# Reshaping a minibinder for a PemK/MazF family toxin

The target is a type II toxin-antitoxin system PemK/MazF family toxin from Paenibacillus.

Target sequence: MSITMLESENKTVKKDEVWLADLGESKGSRQGGLRPVLITTNNLGCKYSSVIQVAPITSSSTKKKLPTHVYVSASDVSFEKDSVIMFEQLFPLIKEVDLKFKLFDLPEKYYNDVDRAIQISSKRESRNFRN

Starting minibinder: MSESFRRLMEFLREYAESLEDPELRELFLELVEKVERAPYEDVRRHLKEFLEEYRERFLPEERKKFEEIIDIVPYVEAPYEEEAERRRRAQ

This is the structural model for those sequences.
């Protein structure tokens, strides 16, 4: 059995931080393993909830483009490879169990794109189209 | 050294302790000491070279985890300004 160092008891986590998460075993189409994730839960939720919502990040520029994707350029300080944050794959995780350590802060230039992608992934289809 | 880089080194040491083969574990701990002192730009290369050289010594699940660790190195924050300056001077 592996001995894992205990993490800090009270991780301080904030929206738009990128963290390393260990998602454990794969379950069906949900990928497991170590993966960078963007914290999408707002700061109030991050402070008071043990369960938070995250979006997975992959370092692939060949992914089929979706309106729920936010593409982050490798030329920005925090990424060495072109990456995509996938908001159609939002999922919950347990802050103190699944998060390992903070990697970096998402640059502010992407914040509006993030908000838009979350809206697209979850927003009810427009009633204006039918009215 | 950035906080995320320090945490990566701690994480690598924890991974090494999880390796079943004692000889591989000792070699991996030597690798961690090497990469901790190496320029950031060389860290991923050193890890990949170790994987190539010792691939068959890892259990399949160990190898998969190490590959996952290698893949997250680009997201670990480096002293960006120092690295950018080195790249400019090398041009």
């Amino acid at each position: 059995m592996s001995i894992t160092m205990l993490e800090s008891e009270n991780k301080t986590v904030k929206k738009d931080e990128v963290w390393l998460a260990d998602l454990g075993e794969s379950k069906g189409s949900r990928q497991g393993g170590l993966r960078p994730v963007l914290i999408t839960t707002n700061n109030l939720g991050c402070k008071y909830s043990s369960v938070i919502q995250v979006a997975p990040i992959t370092s692939s520029s060949t992914k089929k483009k979706l309106p729920t994707h936010v593409y982050v350029s490798a030329s920005d300080v925090s990424f060495e490879k072109d990456s995509v944050i996938m908001f159609e794959q939002l999922f919950p995780l347990i802050k103190e169990v699944d998060l390992k350590f903070k990697l970096f802060d998402l640059p502010e230039k992407y914040y509006n794109d993030v908000d838009r992608a979350i809206q697209i992934s979850s927003k009810r289809e427009s009633r204006n189209f039918r009215n | 050294m950035s906080e995320s880089f320090r945490r990566l080194m701690e994480f690598l040491r924890e991974y090494a302790e999880s390796l079943e083969d004692p000889e591989l574990r000792e070699l991996f701990l030597e690798l961690v000491e090497k990469v901790e002192r190496a320029p950031y730009e060389d860290v991923r290369r050193h890890l990949k070279e170790f994987l190539e050289e010792y691939r068959e010594r890892f259990l399949p699940e160990e190898r998969k985890k190490f590959e996952e660790i290698i893949d997250i190195v680009p997201y670990v924050e480096a002293p960006y300004e120092e690295e950018a300056e080195r790249r400019r001077r090398a041009q």

All structures and binding effects here are computed rather than measured, so they may be mistaken.

## Helix 4 and the target's Phe79

Is the interaction with the target likely to be reinforced by P74A and Y75P? No, it is predicted to be badly undermined. In helix 4 of the starting binder, Pro74 skims the target's Ser78, Phe79 and Glu80, while Tyr75 rests against the target's Pro36 and Phe79 and hydrogen-bonds to its Ser59 backbone. The variant cannot be placed reliably on the target. Losing the ring and moving a rigid proline could both contribute.

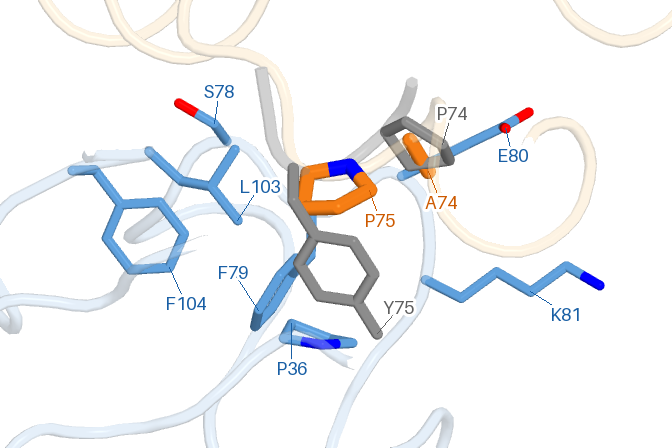
Y75P and P74A near the target's Pro36, Phe79 and Glu80, with old side chains in gray, new ones in orange and target residues in blue. Throughout, dashed lines are the polar contacts of just the one model drawn; some don't hold up in repeat predictions, and the text doesn't count them.

What consequence do S18N and Y75T have for binding? Predicted binding becomes weaker. Position 18, in helix 1, makes no lasting contact as either residue. The binder's Thr75 still meets the target's Phe79 but loses Pro36 and the Ser59 hydrogen bond. The shorter side chain at 75 is the likelier cause, though it is not tested alone. The starting design remains the running best.

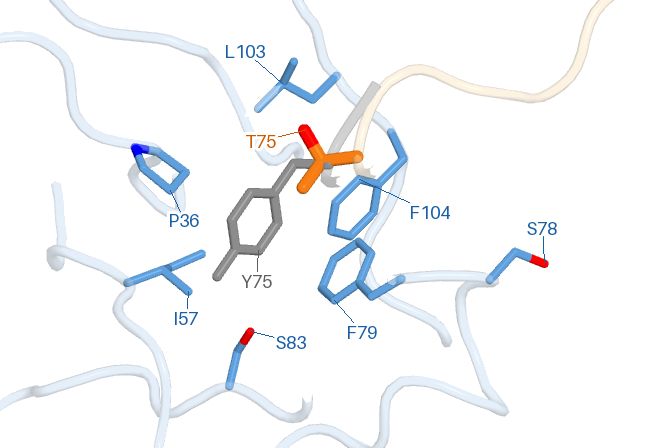
Y75T with the target's Pro36, Ile57 and Phe79.

## Helices 1 and 4 along the target's strands

Would K65R and E77R make the binder better? Probably, yes, and both are carried forward. In helix 4, Arg65 does what Lys65 does, forming a salt bridge with the target's Asp22 and lying against its Leu34. Further along, the binder's Glu77 touches the target's Phe104, whereas Arg77 only grazes its Ser78. The contacts show no obvious gain, although reversing the charge at 77 may suit the target's nearby acidic Glu80.

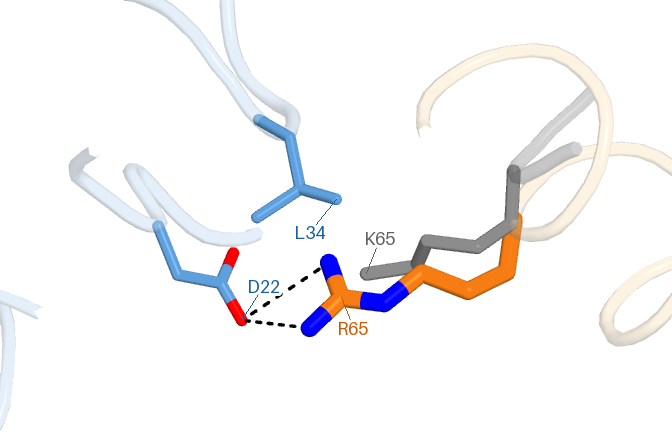
K65R with the target's Asp22 and Leu34.

Could R7L and I72L cost the binder some of its grip? Yes, the modelled grip loosens sharply. In helix 1, Leu7 keeps the contact Arg7 has with the target's Phe101. In helix 4, Leu72 touches the target's Leu34 as well as the Leu20 that Ile72 meets. However, the binder shifts, and its Glu68 leaves the target's Gly33. The lost charge or the different branching might disturb the fit, and neither substitution is kept.

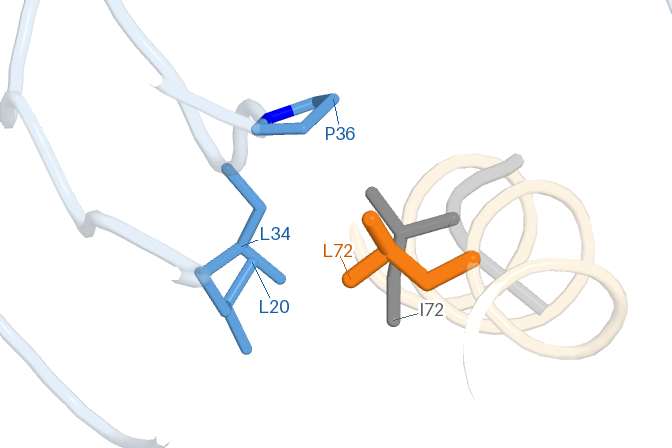
I72L with the target's Leu20, Leu34 and Pro36.

Is Y75F likely to reinforce the interaction? No, it likely leaves it much as it is, and tyrosine stays. Like Tyr75, the binder's Phe75 sits against the target's Pro36 and Phe79, and it also reaches Ile57 and Thr58. The hydroxyl appears dispensable. Together with the proline and threonine variants, this suggests that the aromatic ring is what suits this largely nonpolar spot.

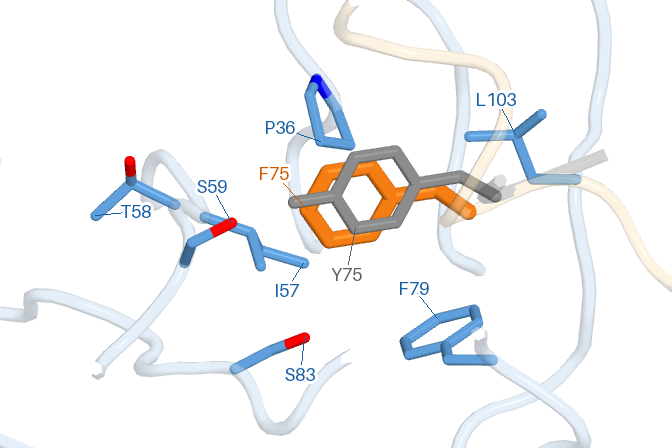
Y75F with the target's Pro36, Ile57, Thr58 and Phe79.

What does R65M do to binding? Binding is predicted to become much weaker, so arginine is retained. The binder's Met65 is long enough to stay against the target's Leu34, but it has no charge to pair with the target's Asp22. Since the nonpolar contact survives, the missing salt bridge is the natural explanation.

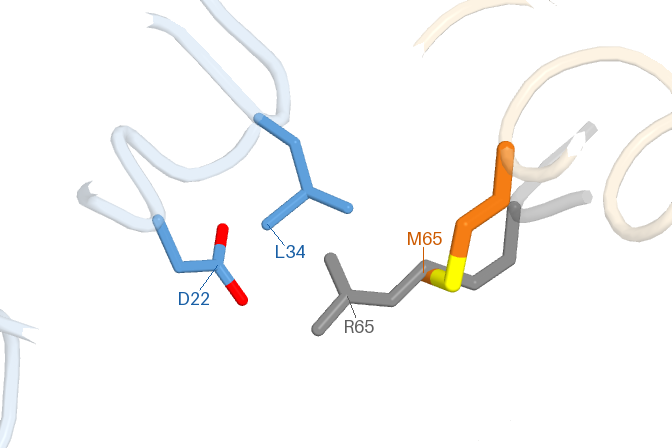
R65M with the target's Asp22 and Leu34.

Would R7K improve the binder? Probably not; it looks unchanged, and the running best keeps Arg7. Both side chains lie against the target's Phe101. Each offers a long hydrocarbon stem with a positive tip, which may be why they seem interchangeable beside this ring.

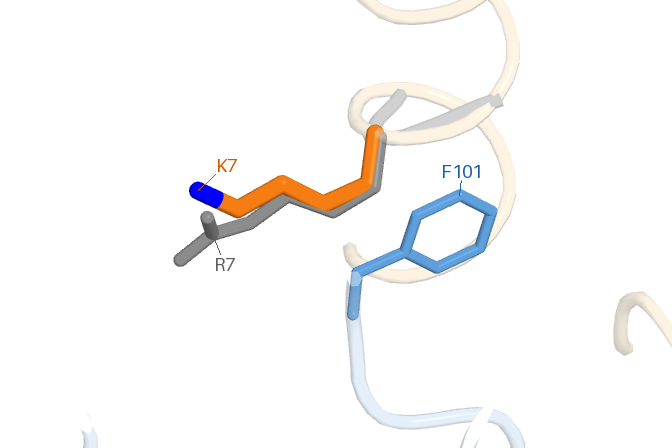
R7K with the target's Phe101.

Could L8F loosen the binder's hold? No, the predicted hold stays about as before. Leu8, in helix 1, only brushes the target's Phe101 in the running best, and Phe8 makes fuller contact with it. Closer contact here is apparently not enough by itself, and the substitution is set aside.

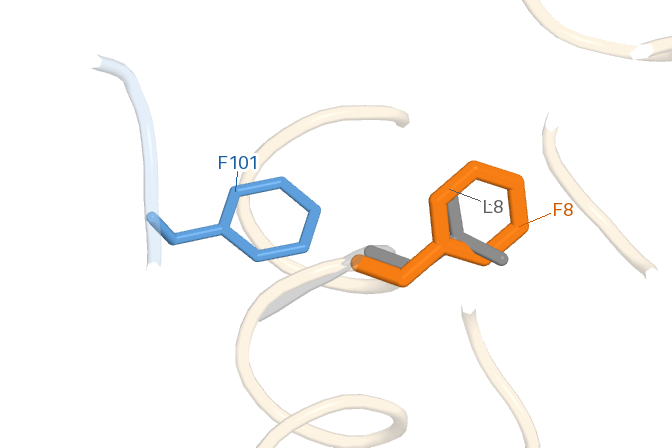
L8F with the target's Phe101.

Are L8M and E81F likely to reinforce the interaction? Yes, it is likely reinforced, and the pair joins the running best. The binder's flexible Met8 settles against the target's Phe101, which Leu8 hardly reaches. In helix 4, Glu81 has no regular partner, whereas Phe81 meets the target's Val77 and Ser78. Either new contact could help, as could removing a negative charge, so the credit cannot be assigned.

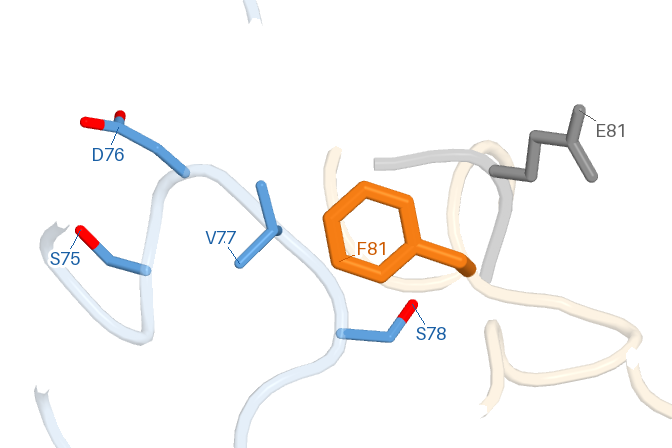
E81F with the target's Val77 and Ser78.

## Helix 3 and the length of helix 4

What consequence does R44K have for binding? Essentially none is predicted, and Arg44 stays. This helix 3 residue forms a salt bridge with the target's Glu80, and lysine forms one too. Either positive group seems to serve, though the step says nothing about doing without the charge.

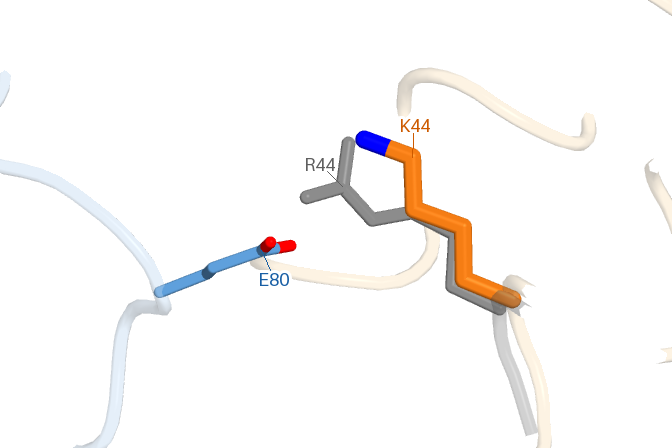
R44K with the target's Glu80.

Would E68I and I69L make a better binder? Probably not; it looks far worse, and both are dropped. In helix 4, Glu68 lies against the target's Gly33 and Leu34 and hydrogen-bonds to the Leu34 backbone, while Ile69 only just reaches Leu34. The variant has no dependable bound position. An isoleucine side chain cannot make that hydrogen bond, which is a plausible cause, but the change at 69 may also matter.

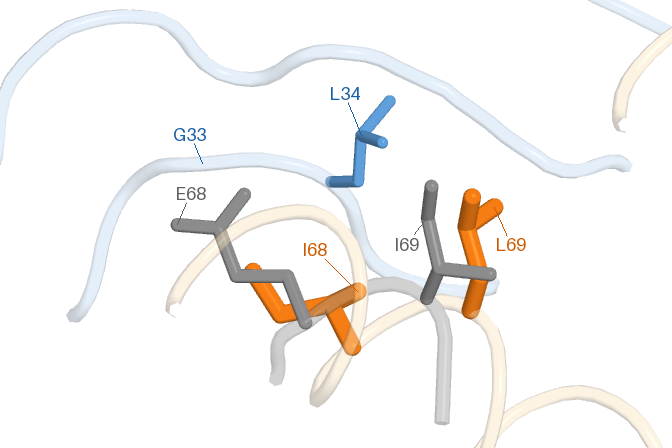
E68I and I69L with the target's Gly33 and Leu34.

Could P79V cost the binder some grip? No, the modelled grip tightens, and Val79 is carried forward. In helix 4, Pro79 has no consistent contact, whereas valine nestles against the target's Leu103.

Other contacts rearrange too. The binder's Ser4 trades the target's Leu103 for a hydrogen bond to the Lys102 backbone, and the binder's Tyr40 gains one to the target's Glu80. Meanwhile, the binder's Glu68 and Phe81 leave the target's Gly33 and Ser78, respectively, and its Arg7 nears the target's similarly charged Lys11. The benefit may come from both the new nonpolar contact and a backbone freed from proline's constraint.

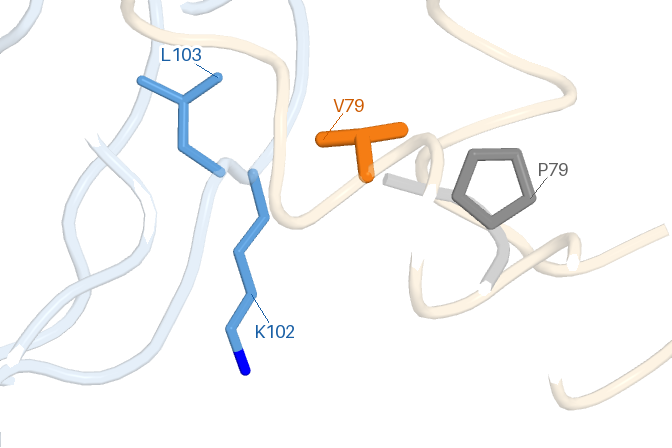
P79V with the target's Lys102 and Leu103, with the old binder laid onto the new pose.

Is R65N likely to strengthen the interaction? No, it is expected to undermine it severely, and Arg65 remains. With asparagine, the binder finds no convincing placement. This short, neutral side chain cannot replace the salt bridge to the target's Asp22 and is poorly suited to covering its Leu34. As with methionine, the result points to a need for positive charge here.

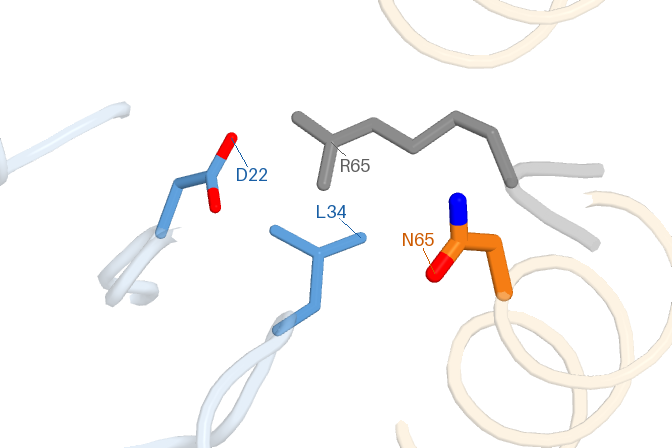
R65N with the target's Asp22 and Leu34.

## Around the target's Glu9 and Ser78

How do E10R and F81E affect binding? Predicted binding is about unchanged, so neither is adopted. In helix 1, Glu10 has no stable partner, while Arg10 leans on the target's Glu9 and forms a salt bridge with it. The binder's Phe81 has by now lost steady contact, and Glu81 hydrogen-bonds to the target's Ser78. The new polar contacts bring no net gain, and phenylalanine seems inessential at 81 in this setting.

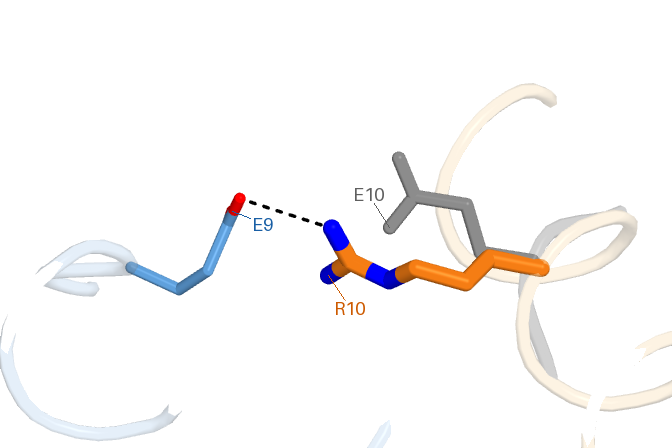
E10R with the target's Glu9.

Would R77E make the binder better? Probably not; it looks far worse, and arginine is kept. The binder's Arg77 rests against the target's Ser78, whereas Glu77 puts a negative charge near the target's Glu80. The binder's Glu68 regains the target's Gly33, and its Arg7 moves away from the target's Lys11, but the hydrogen bonds from the binder's Ser4 and Tyr40 disappear. Repulsion plausibly unsettles the interface, which suggests that E77R contributed to the earlier gain alongside K65R.

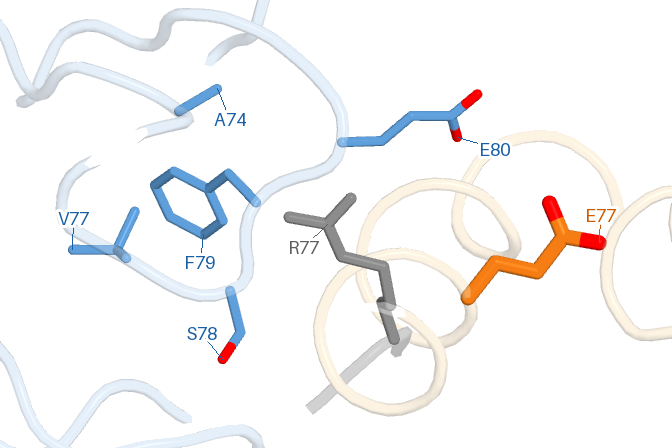
R77E with the target's Ser78, Phe79 and Glu80.

Could E10R and V76L weaken the grip? No, the computed grip stays much the same, and the running best stands. The binder's Arg10 again pairs with the target's Glu9, and its Arg7 gains a hydrogen bond to that residue's backbone. In helix 4, Leu76 touches the target's Phe101 just as Val76 does. The larger side chain appears tolerated, without an evident advantage.

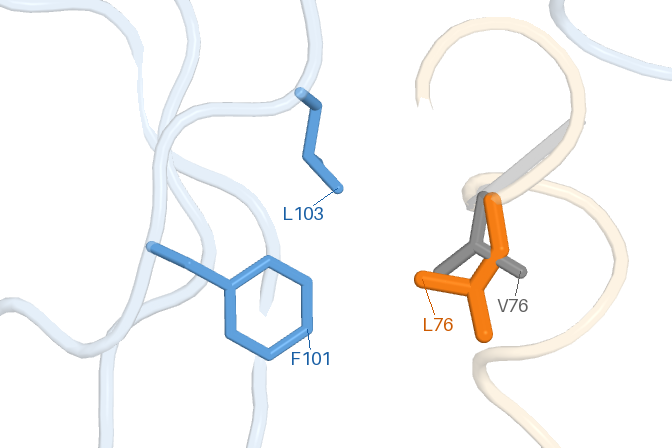
V76L with the target's Phe101 and Leu103.

Is E10R alone likely to reinforce the interaction? No, it likely leaves it as it is, and Glu10 stays. This time the binder's Arg10 makes no persistent contact with the target. Its salt bridge to the target's Glu9 comes and goes between variants, suggesting a peripheral pairing that adds little.

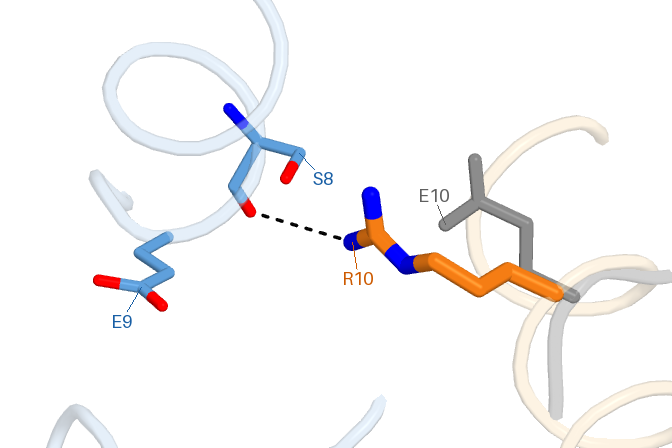
E10R with the target's Ser8 and Glu9.

## What this target wants

The best design overall carries L8M, K65R, E77R, P79V and E81F. It is predicted to bind far better than the starting design, and its interface is modelled with confidence.

Final sequence: MSESFRRMMEFLREYAESLEDPELRELFLELVEKVERAPYEDVRRHLKEFLEEYRERFLPEERKRFEEIIDIVPYVRAVYFEEAERRRRAQ

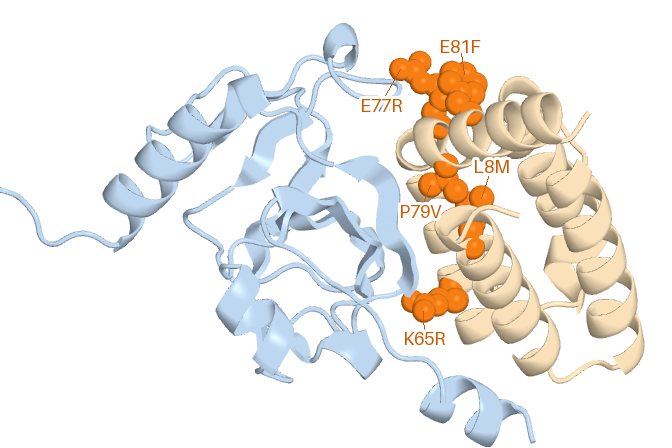
The whole final complex, with the target in pale blue, the binder in pale orange and the side chains that differ from the start as orange spheres.

The predictions favor a long, positive side chain at binder position 65, pairing with the target's Asp22 and covering its Leu34. Near the target's Glu80, they favor arginine over glutamate at binder position 77 and accept arginine or lysine at 44. The binder's Tyr40 and the backbone of its Pro74 also hydrogen-bond to Glu80.

For the nonpolar surfaces, they favor an aromatic ring at binder position 75, against the target's Pro36 and Phe79, and valine over proline at 79, against its Leu103. The binder's Arg7, Met8, Phe11 and Val76 gather around the target's Phe101, while its Ile72 covers the target's Leu20 and Leu34. Extra bulk at binder positions 8 or 76 and arginine at 10 show no clear benefit.

The clearest things to avoid are a neutral residue at binder position 65 and a negative charge at 77. The predictions also disfavor losing the ring at 75, and the pairs R7L with I72L and E68I with I69L, though those warnings rest on substitutions made together.